The starting design is a 118-residue nanobody that sits against CutA, a divalent-cation tolerance protein from Candidatus Aminicenantes.

Target sequence: MTQSNRSPLKTSFSLVLTTVPDQATGESLAHLLLEKRAAACVTIIGGGESFFWWEGKVQKEKELVILIKTKKDNFNQLVELISRHHPYEVPEIIALPIEAGFQPYLEWIKNETSLLNE

Starting nanobody: QVQLVETGGGLVQAGGSLRLSCATSGFTFSRRSMGWYRQAPGKERELVASITRYGVPIYADSVKGRFTISRDNAKNTISLEMNSLKPDDTAVYYCNIFGAFRGPSENWGQGTQVTVSS

Folding the sequences together gives this model.
């Protein structure tokens, strides 16, 4: 990224979050996203609990947090893939910009999410 | 009212097969993702297999290659073909609907007992 090497701002990469009810769903999504090159890395974190309003009550659900490292430009592809393969009708799918990162790691994300297998 | 009725359990020798069925009513079946869960004595209920509203199956590692989930939108049923059964598969099996946002629905049925003898 020679054209943007002087920018102090956000990179061209995103951390996308979703949550899943169980390990099998998380692993299925991880494999799908990697096979489609929509993500470079998918991390599954257990031990999450979500509290939220639903039908007039605060509900609590155990879940796993899924961290997806990818290019910003892949977000719409991620939404399509996740929403079609997620058991929930309205899954959490949100993106956070990666402001900075270790450059070899960011280059790796770029290579693994390219049309070329690089 | 949502109703979920599990059938097809029984006693079977290790290496044997069973087919579980889940009859459903009271909701728009074709728009919902469904799952099979199991609970052994002293353990938490765990997801065994799920199938999205689009027909995409997901399996726990412990049952991959041995179990097959399917859905029939015309009959409002899901099924679980269980082959190569092991004593560790002994549990009460339940079906359920995935919630719109998170978690399974609160509409658990009675379940069906599967017992695999060695």
């Amino acid at each position: 990224m020679t054209q943007s090497n002087r920018s102090p701002l956000k990179t061209s990469f995103s951390l996308v979050l979703t949550t899943v009810p169980d390990q099998a769903t998380g692993e299925s999504l991880a494999h799908l996203l990697l096979e489609k090159r929509a993500a470079a890395c998918v991390t599954i974190i257990g031990g999450g609990e979500s509290f939220f309003w639903w039908e007039g009550k605060v509900q609590k659900e155990k879940e796993l947090v899924i961290l997806i490292k990818t290019k910003k430009d892949n977000f719409n592809q991620l939404v399509e893939l996740i929403s079609r393969h997620h058991p929930y009708e309205v899954p959490e799918i949100i993106a956070l910009p990666i402001e900075a990162g270790f450059q070899p790691y960011l280059e790796w994300i770029k290579n693994e999410t390219s049309l070329l297998n690089e | 009212q949502v109703q979920l009725v599990e059938t097809g359990g029984g006693l079977v020798q290790a290496g044997g097969s069973l087919r579980l069925s889940c009859a459903t009513s009271g909701f728009t079946f074709s728009r919902r993702s469904m799952g099979w869960y199991r609970q052994a004595p002293g353990k938490e209920r765990e997801l065994v297999a799920s199938i999205t509203r689009y027909g995409v199956p997901i399996y726990a590692d412990s049952v991959k290659g041995r179990f097959t989930i399917s859905r029939d939108n015309a009959k409002n049923t899901i099924s679980l073909e269980m082959n190569s059964l092991k004593p560790d598969d002994t549990a009460v099996y339940y079906c359920n609907i995935f919630g719109a946002f998170r978690g399974p629905s609160e509409n658990w049925g009675q379940g069906t007992q599967v017992t695999v003898s060695s």

Numbering runs sequentially along each chain, without an antibody scheme. All structures, and all verdicts on binding, are computed rather than measured.

The nanobody's CDR2 lies against the target's helices, while CDR1 touches target P87. CDR3 follows the target loop from P87 to V90 and reaches a strand surface bearing aromatic and acidic side chains. Each variant is built on and compared with the template, the best design so far.

## Variant 1: S33L

S33L in CDR1 probably makes a far worse binder. The serine rests on target P87 and hydrogen-bonds to its backbone. With leucine, no reliable pose emerges, suggesting that this spot needs a small or hydrogen-bonding side chain.

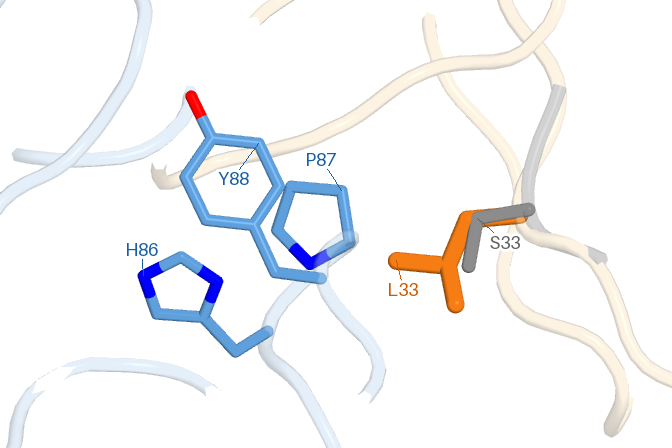
S33L is overlaid on the template's pose, with the old side chain gray, the new one orange, and target H86, P87 and Y88 blue. The close-ups each come from a single predicted structure, whose polar contacts are dashed; the text follows the consensus of the predictions, so the two can differ.

## Variant 2: G103L

The binding outlook for G103L in CDR3 is likely very negative. The glycine backbone hydrogen-bonds to target Y88, whereas the leucine variant cannot be placed confidently. A side chain may crowd the interface or prevent a bend that glycine allows.

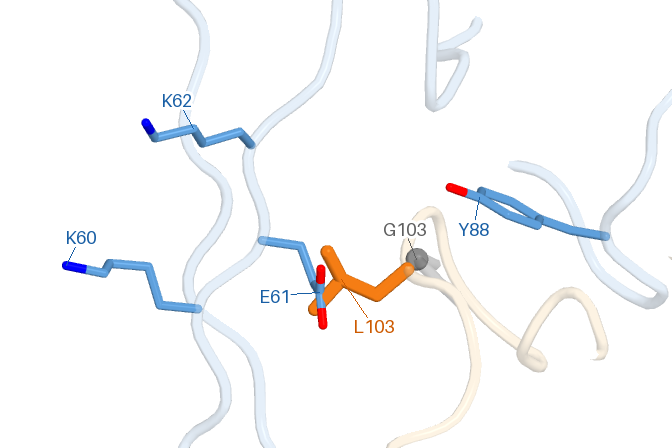
G103L is overlaid on the template's pose near target E61 and Y88.

## Variant 3: F98W

F98W in CDR3 is predicted to weaken binding greatly. The phenylalanine lies against target P87 and Y88. Tryptophan leaves the pose uncertain, perhaps because its double ring is too broad for that space.

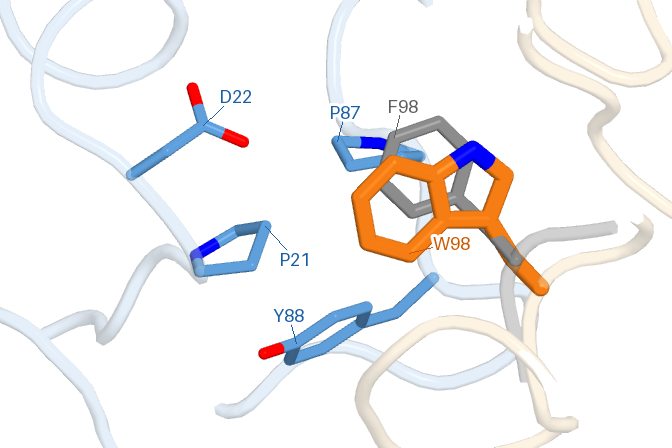
F98W is shown with target P21, D22, P87 and Y88.

## Variant 4: G103F

G103F probably gives a far poorer binder. No dependable pose remains to show whether the backbone bond to target Y88 survives. An aromatic ring fares like leucine, pointing again to bulk or lost flexibility.

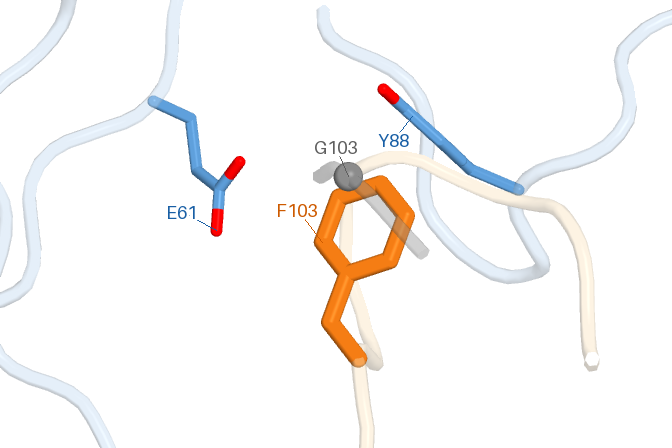
G103F is overlaid on the template's pose beside target E61 and Y88.

## Variant 5: I58F and R102A

For I58F with R102A, the binding outlook is likely negative. In CDR2, I58 touches target A24, T25 and S28. In CDR3, R102 lies along target F52 and Y88, among others, and forms salt bridges with E63 and E92. The variant has no trustworthy pose. Losing those charge pairs is a plausible cause, but the larger ring at 58 may also contribute.

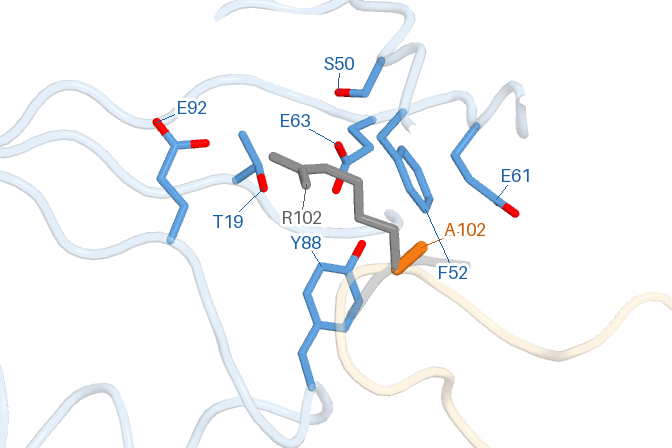
R102A is shown among target F52, E63, Y88 and E92.

## Variant 6: A100P

The predicted effect of A100P in CDR3 is to strengthen binding. Like alanine, proline touches target W54 and makes backbone hydrogen bonds with E89 and V90. These unchanged contacts do not explain the gain, though proline's ring may hold the loop in its bound shape. This variant becomes the template.

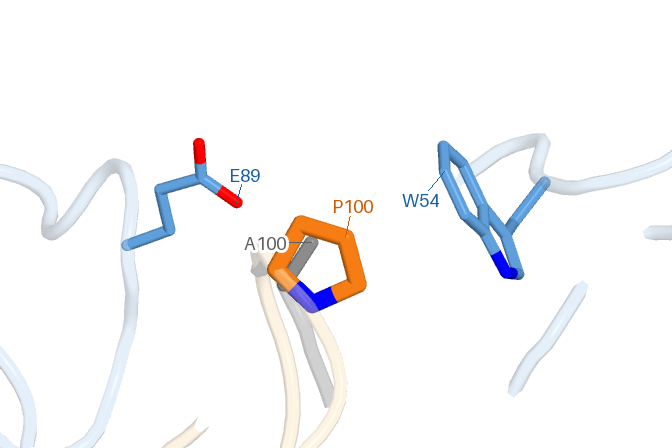
A100P is shown beside target W54 and E89.

## Variant 7: R32K and G99R

R32K with G99R probably makes a better binder. In CDR1, R32 has no stable contact, but K32 forms a salt bridge with target E89. In CDR3, G99 only grazes target Y88 and E89, whereas R99 pairs with E61.

Binder P100 also gains contact with target E89, while binder R102 gives up a hydrogen bond to target Q59 and a salt bridge to E61. Well-placed positive charges appear to suit this acidic surface, although neither swap is tested alone. Both are carried forward.

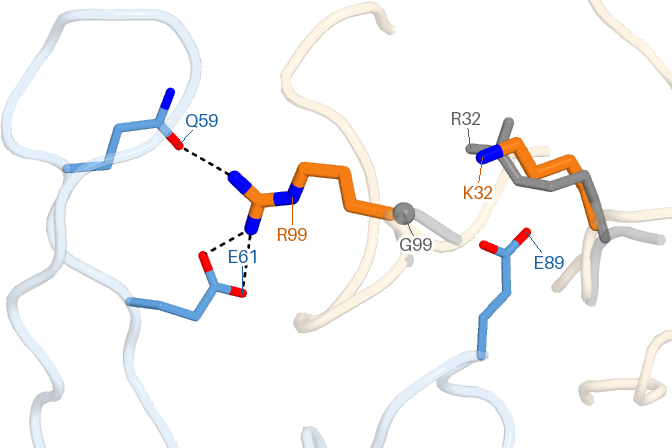
G99R and R32K are shown with target Q59, E61 and E89.

## Variant 8: R53K and F101I

The binding forecast for R53K with F101I is unfavorable. In CDR2, R53 hydrogen-bonds to the backbone of target Y88 and leans on E89, but lysine holds neither contact. In CDR3, F101 touches target W54 and V90, while isoleucine reaches only W54.

Elsewhere, binder R102 shifts its contacts and binder E44 gains a salt bridge to target K62. These changes apparently cannot make up for the shorter side chains, either of which may be responsible.

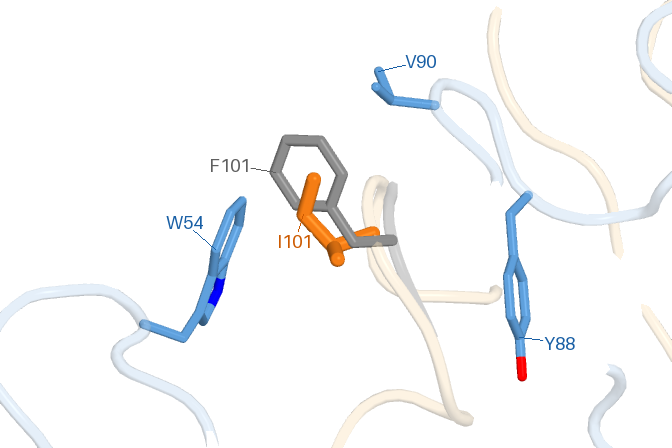
F101I is shown with target W54, Y88 and V90.

## Variant 9: V56I

V56I in CDR2 is expected to leave binding about as it is. Both side chains rest on target H85, so the extra carbon seems to add little, even though binder R102 gains contact with target W54. The template stays unchanged.

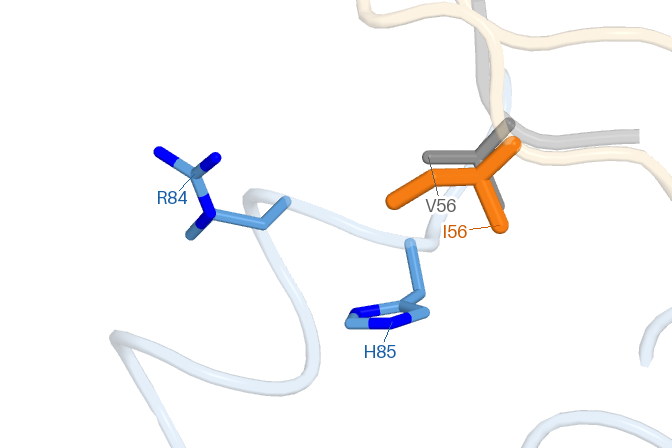
V56I is shown beside target R84 and H85.

## Variant 10: M34L, V56I and F98Y

Together, M34L, V56I and F98Y probably yield a better binder. Position 34 in CDR1 has no lasting target contact before or after, 56 still meets target H85, and 98 still meets target P87 and Y88. Binder E106 now lies near target E61, a potentially repulsive pairing.

The contacts do not explain the improvement. V56I was about neutral alone, which hints at the other swaps or the combination. Position 98 evidently accommodates tyrosine, which keeps phenylalanine's single ring. All three swaps enter the template.

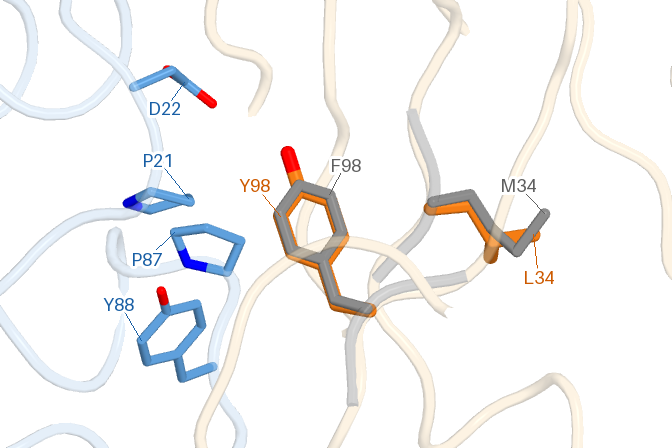
F98Y and M34L are shown with target P21, D22, P87 and Y88.

## Variant 11: Y59F

The binding outlook for Y59F in CDR2 is likely neutral. Either ring only brushes target A24, so the hydroxyl appears unimportant to the interface. The template keeps tyrosine.

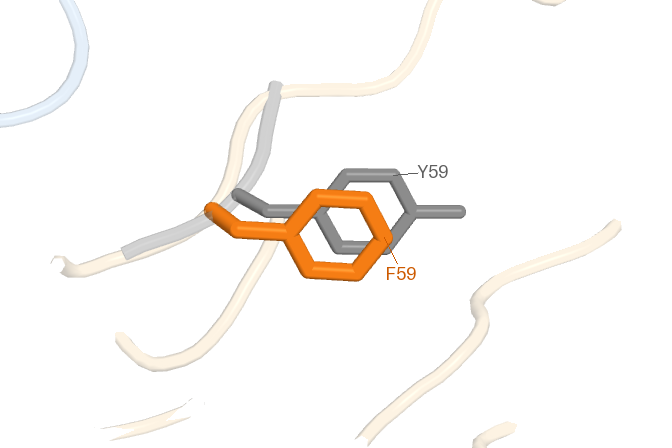
Y59F is shown with no target residue close enough to draw.

## Variant 12: P104V

P104V in CDR3 is predicted to strengthen binding. Neither residue contacts the target consistently, but their neighbors change. Binder R99 gains contact with target W54, binder R102 settles against target S50 and Y88, and binder E106 no longer sits close to target E61. Removing proline's constraint may let the loop seat better. The swap is kept.

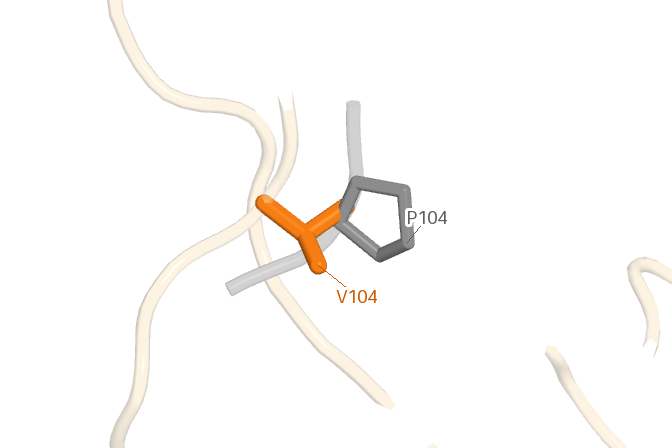
P104V is shown with no target residue within drawing range.

## Variant 13: S33L

On the current template, S33L probably makes a far worse binder. Leucine touches target P87 and Y88 but cannot supply serine's hydrogen bond to the P87 backbone. Binder K32 and P100 also lose their contacts with target E89, and binder R53 loses its bond to target Y88. The larger side chain seems to disturb a whole network.

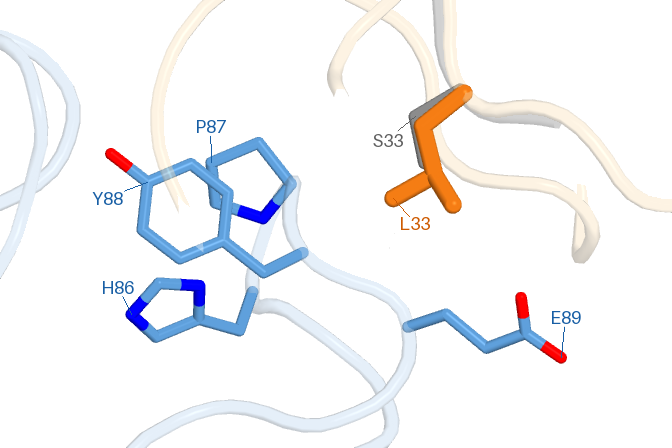
S33L is shown with target H86, P87, Y88 and E89.

## Variant 14: I56Q, I58Y and P100M

For I56Q, I58Y and P100M together, the binding outlook is likely very poor. The isoleucines normally lie against the target's helices, and the proline against target W54 and E89. The variant finds no convincing pose. Added polarity at 56, bulk at 58 or flexibility at 100 could each be the cause.

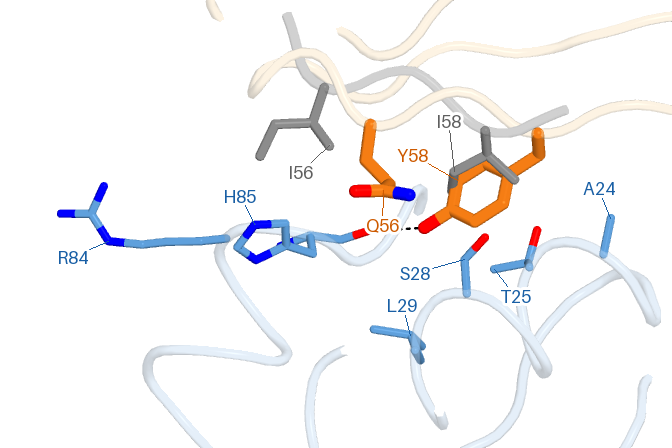
I58Y and I56Q are shown with target A24, T25, S28 and H85.

## Variant 15: S33K, Y98R and E106M

S33K, Y98R and E106M are together expected to weaken binding severely. Binder S33 and Y98 both meet target P87, while binder E106 only skims target Q59. The new pose is uncertain. Long, charged side chains may fit badly around that proline, but the three effects cannot be separated.

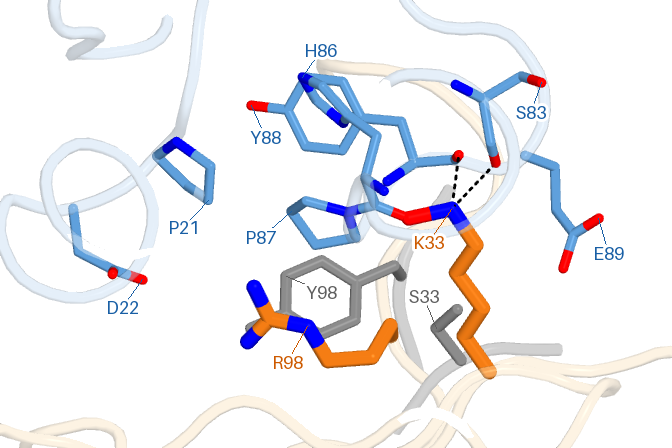
Y98R and S33K are shown with target D22, H86, P87 and Y88.

## Variant 16: R102E

R102E probably produces a far worse binder. Arginine pairs with target E63 and E92 and also touches E61. Glutamate would bring negative charge into this acidic cluster, and repulsion plausibly explains why no reliable pose remains.

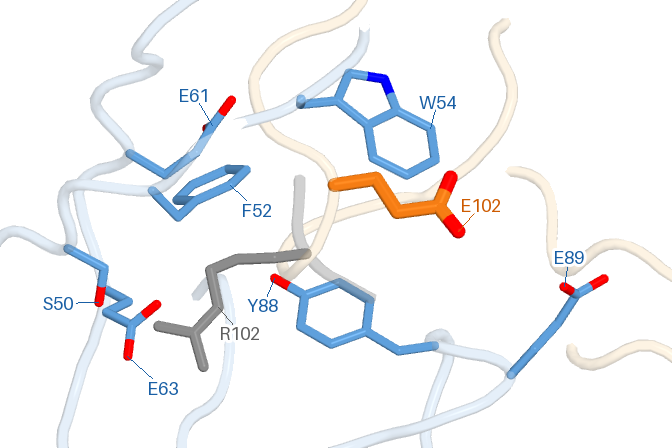
R102E is overlaid on the template's pose near target F52, E61, E63 and Y88.

## Variant 17: T52L, R102K and G103F

The binding forecast for T52L, R102K and G103F is strongly negative. In the template, these positions engage target H85, the acidic cluster and Y88, respectively. The variant cannot be placed with confidence. G103F was already very damaging alone, so this result says little about leucine at 52 or lysine at 102.

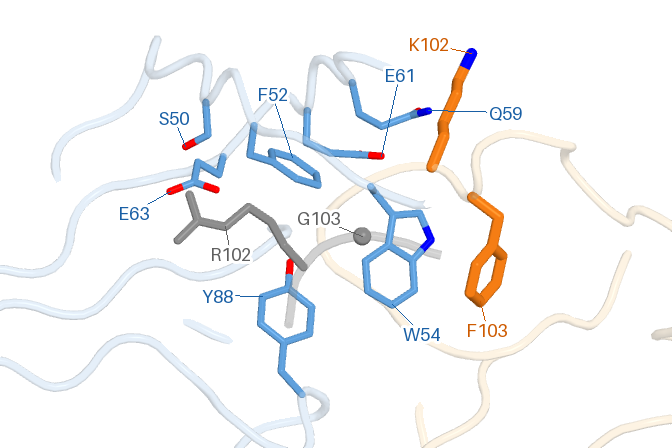
R102K and G103F are overlaid on the template's pose near target F52, E61, E63 and Y88.

## The final design and what the target favors

Variant 12 is the best overall, carrying R32K, M34L, V56I, F98Y, G99R, A100P and P104V. Its interface is modelled confidently, and it is predicted to bind far better than the starting design.

Final nanobody: QVQLVETGGGLVQAGGSLRLSCATSGFTFSRKSLGWYRQAPGKERELVASITRYGIPIYADSVKGRFTISRDNAKNTISLEMNSLKPDDTAVYYCNIYRPFRGVSENWGQGTQVTVSS

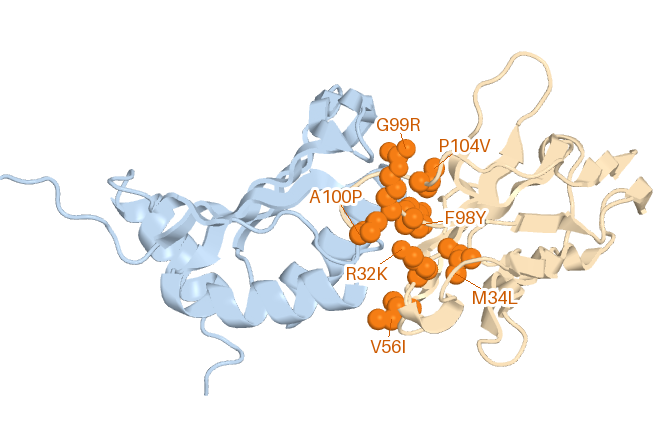
The final complex is shown with the target pale blue, the binder pale orange, and side chains that differ from the start as orange spheres.

The predictions favor a binder that grips the target's P87 to V90 loop and meets the nearby glutamates with positive charge. Binder R102 pairs with target E63 and E92, binder R99 with target E61, and binder K32 with target E89.

Along that loop, the favored binder has serine at 33, arginine at 53 and glycine at 103 for hydrogen bonding, with single aromatic rings at 98 and 101 for packing. Proline is preferred at 100 and valine at 104, probably for their effects on CDR3 shape. Branched hydrophobic side chains at 56 and 58 cover the target's helices.

The predictions argue against bulk at binder positions 33 and 103, tryptophan at 98, and negative charge at 102.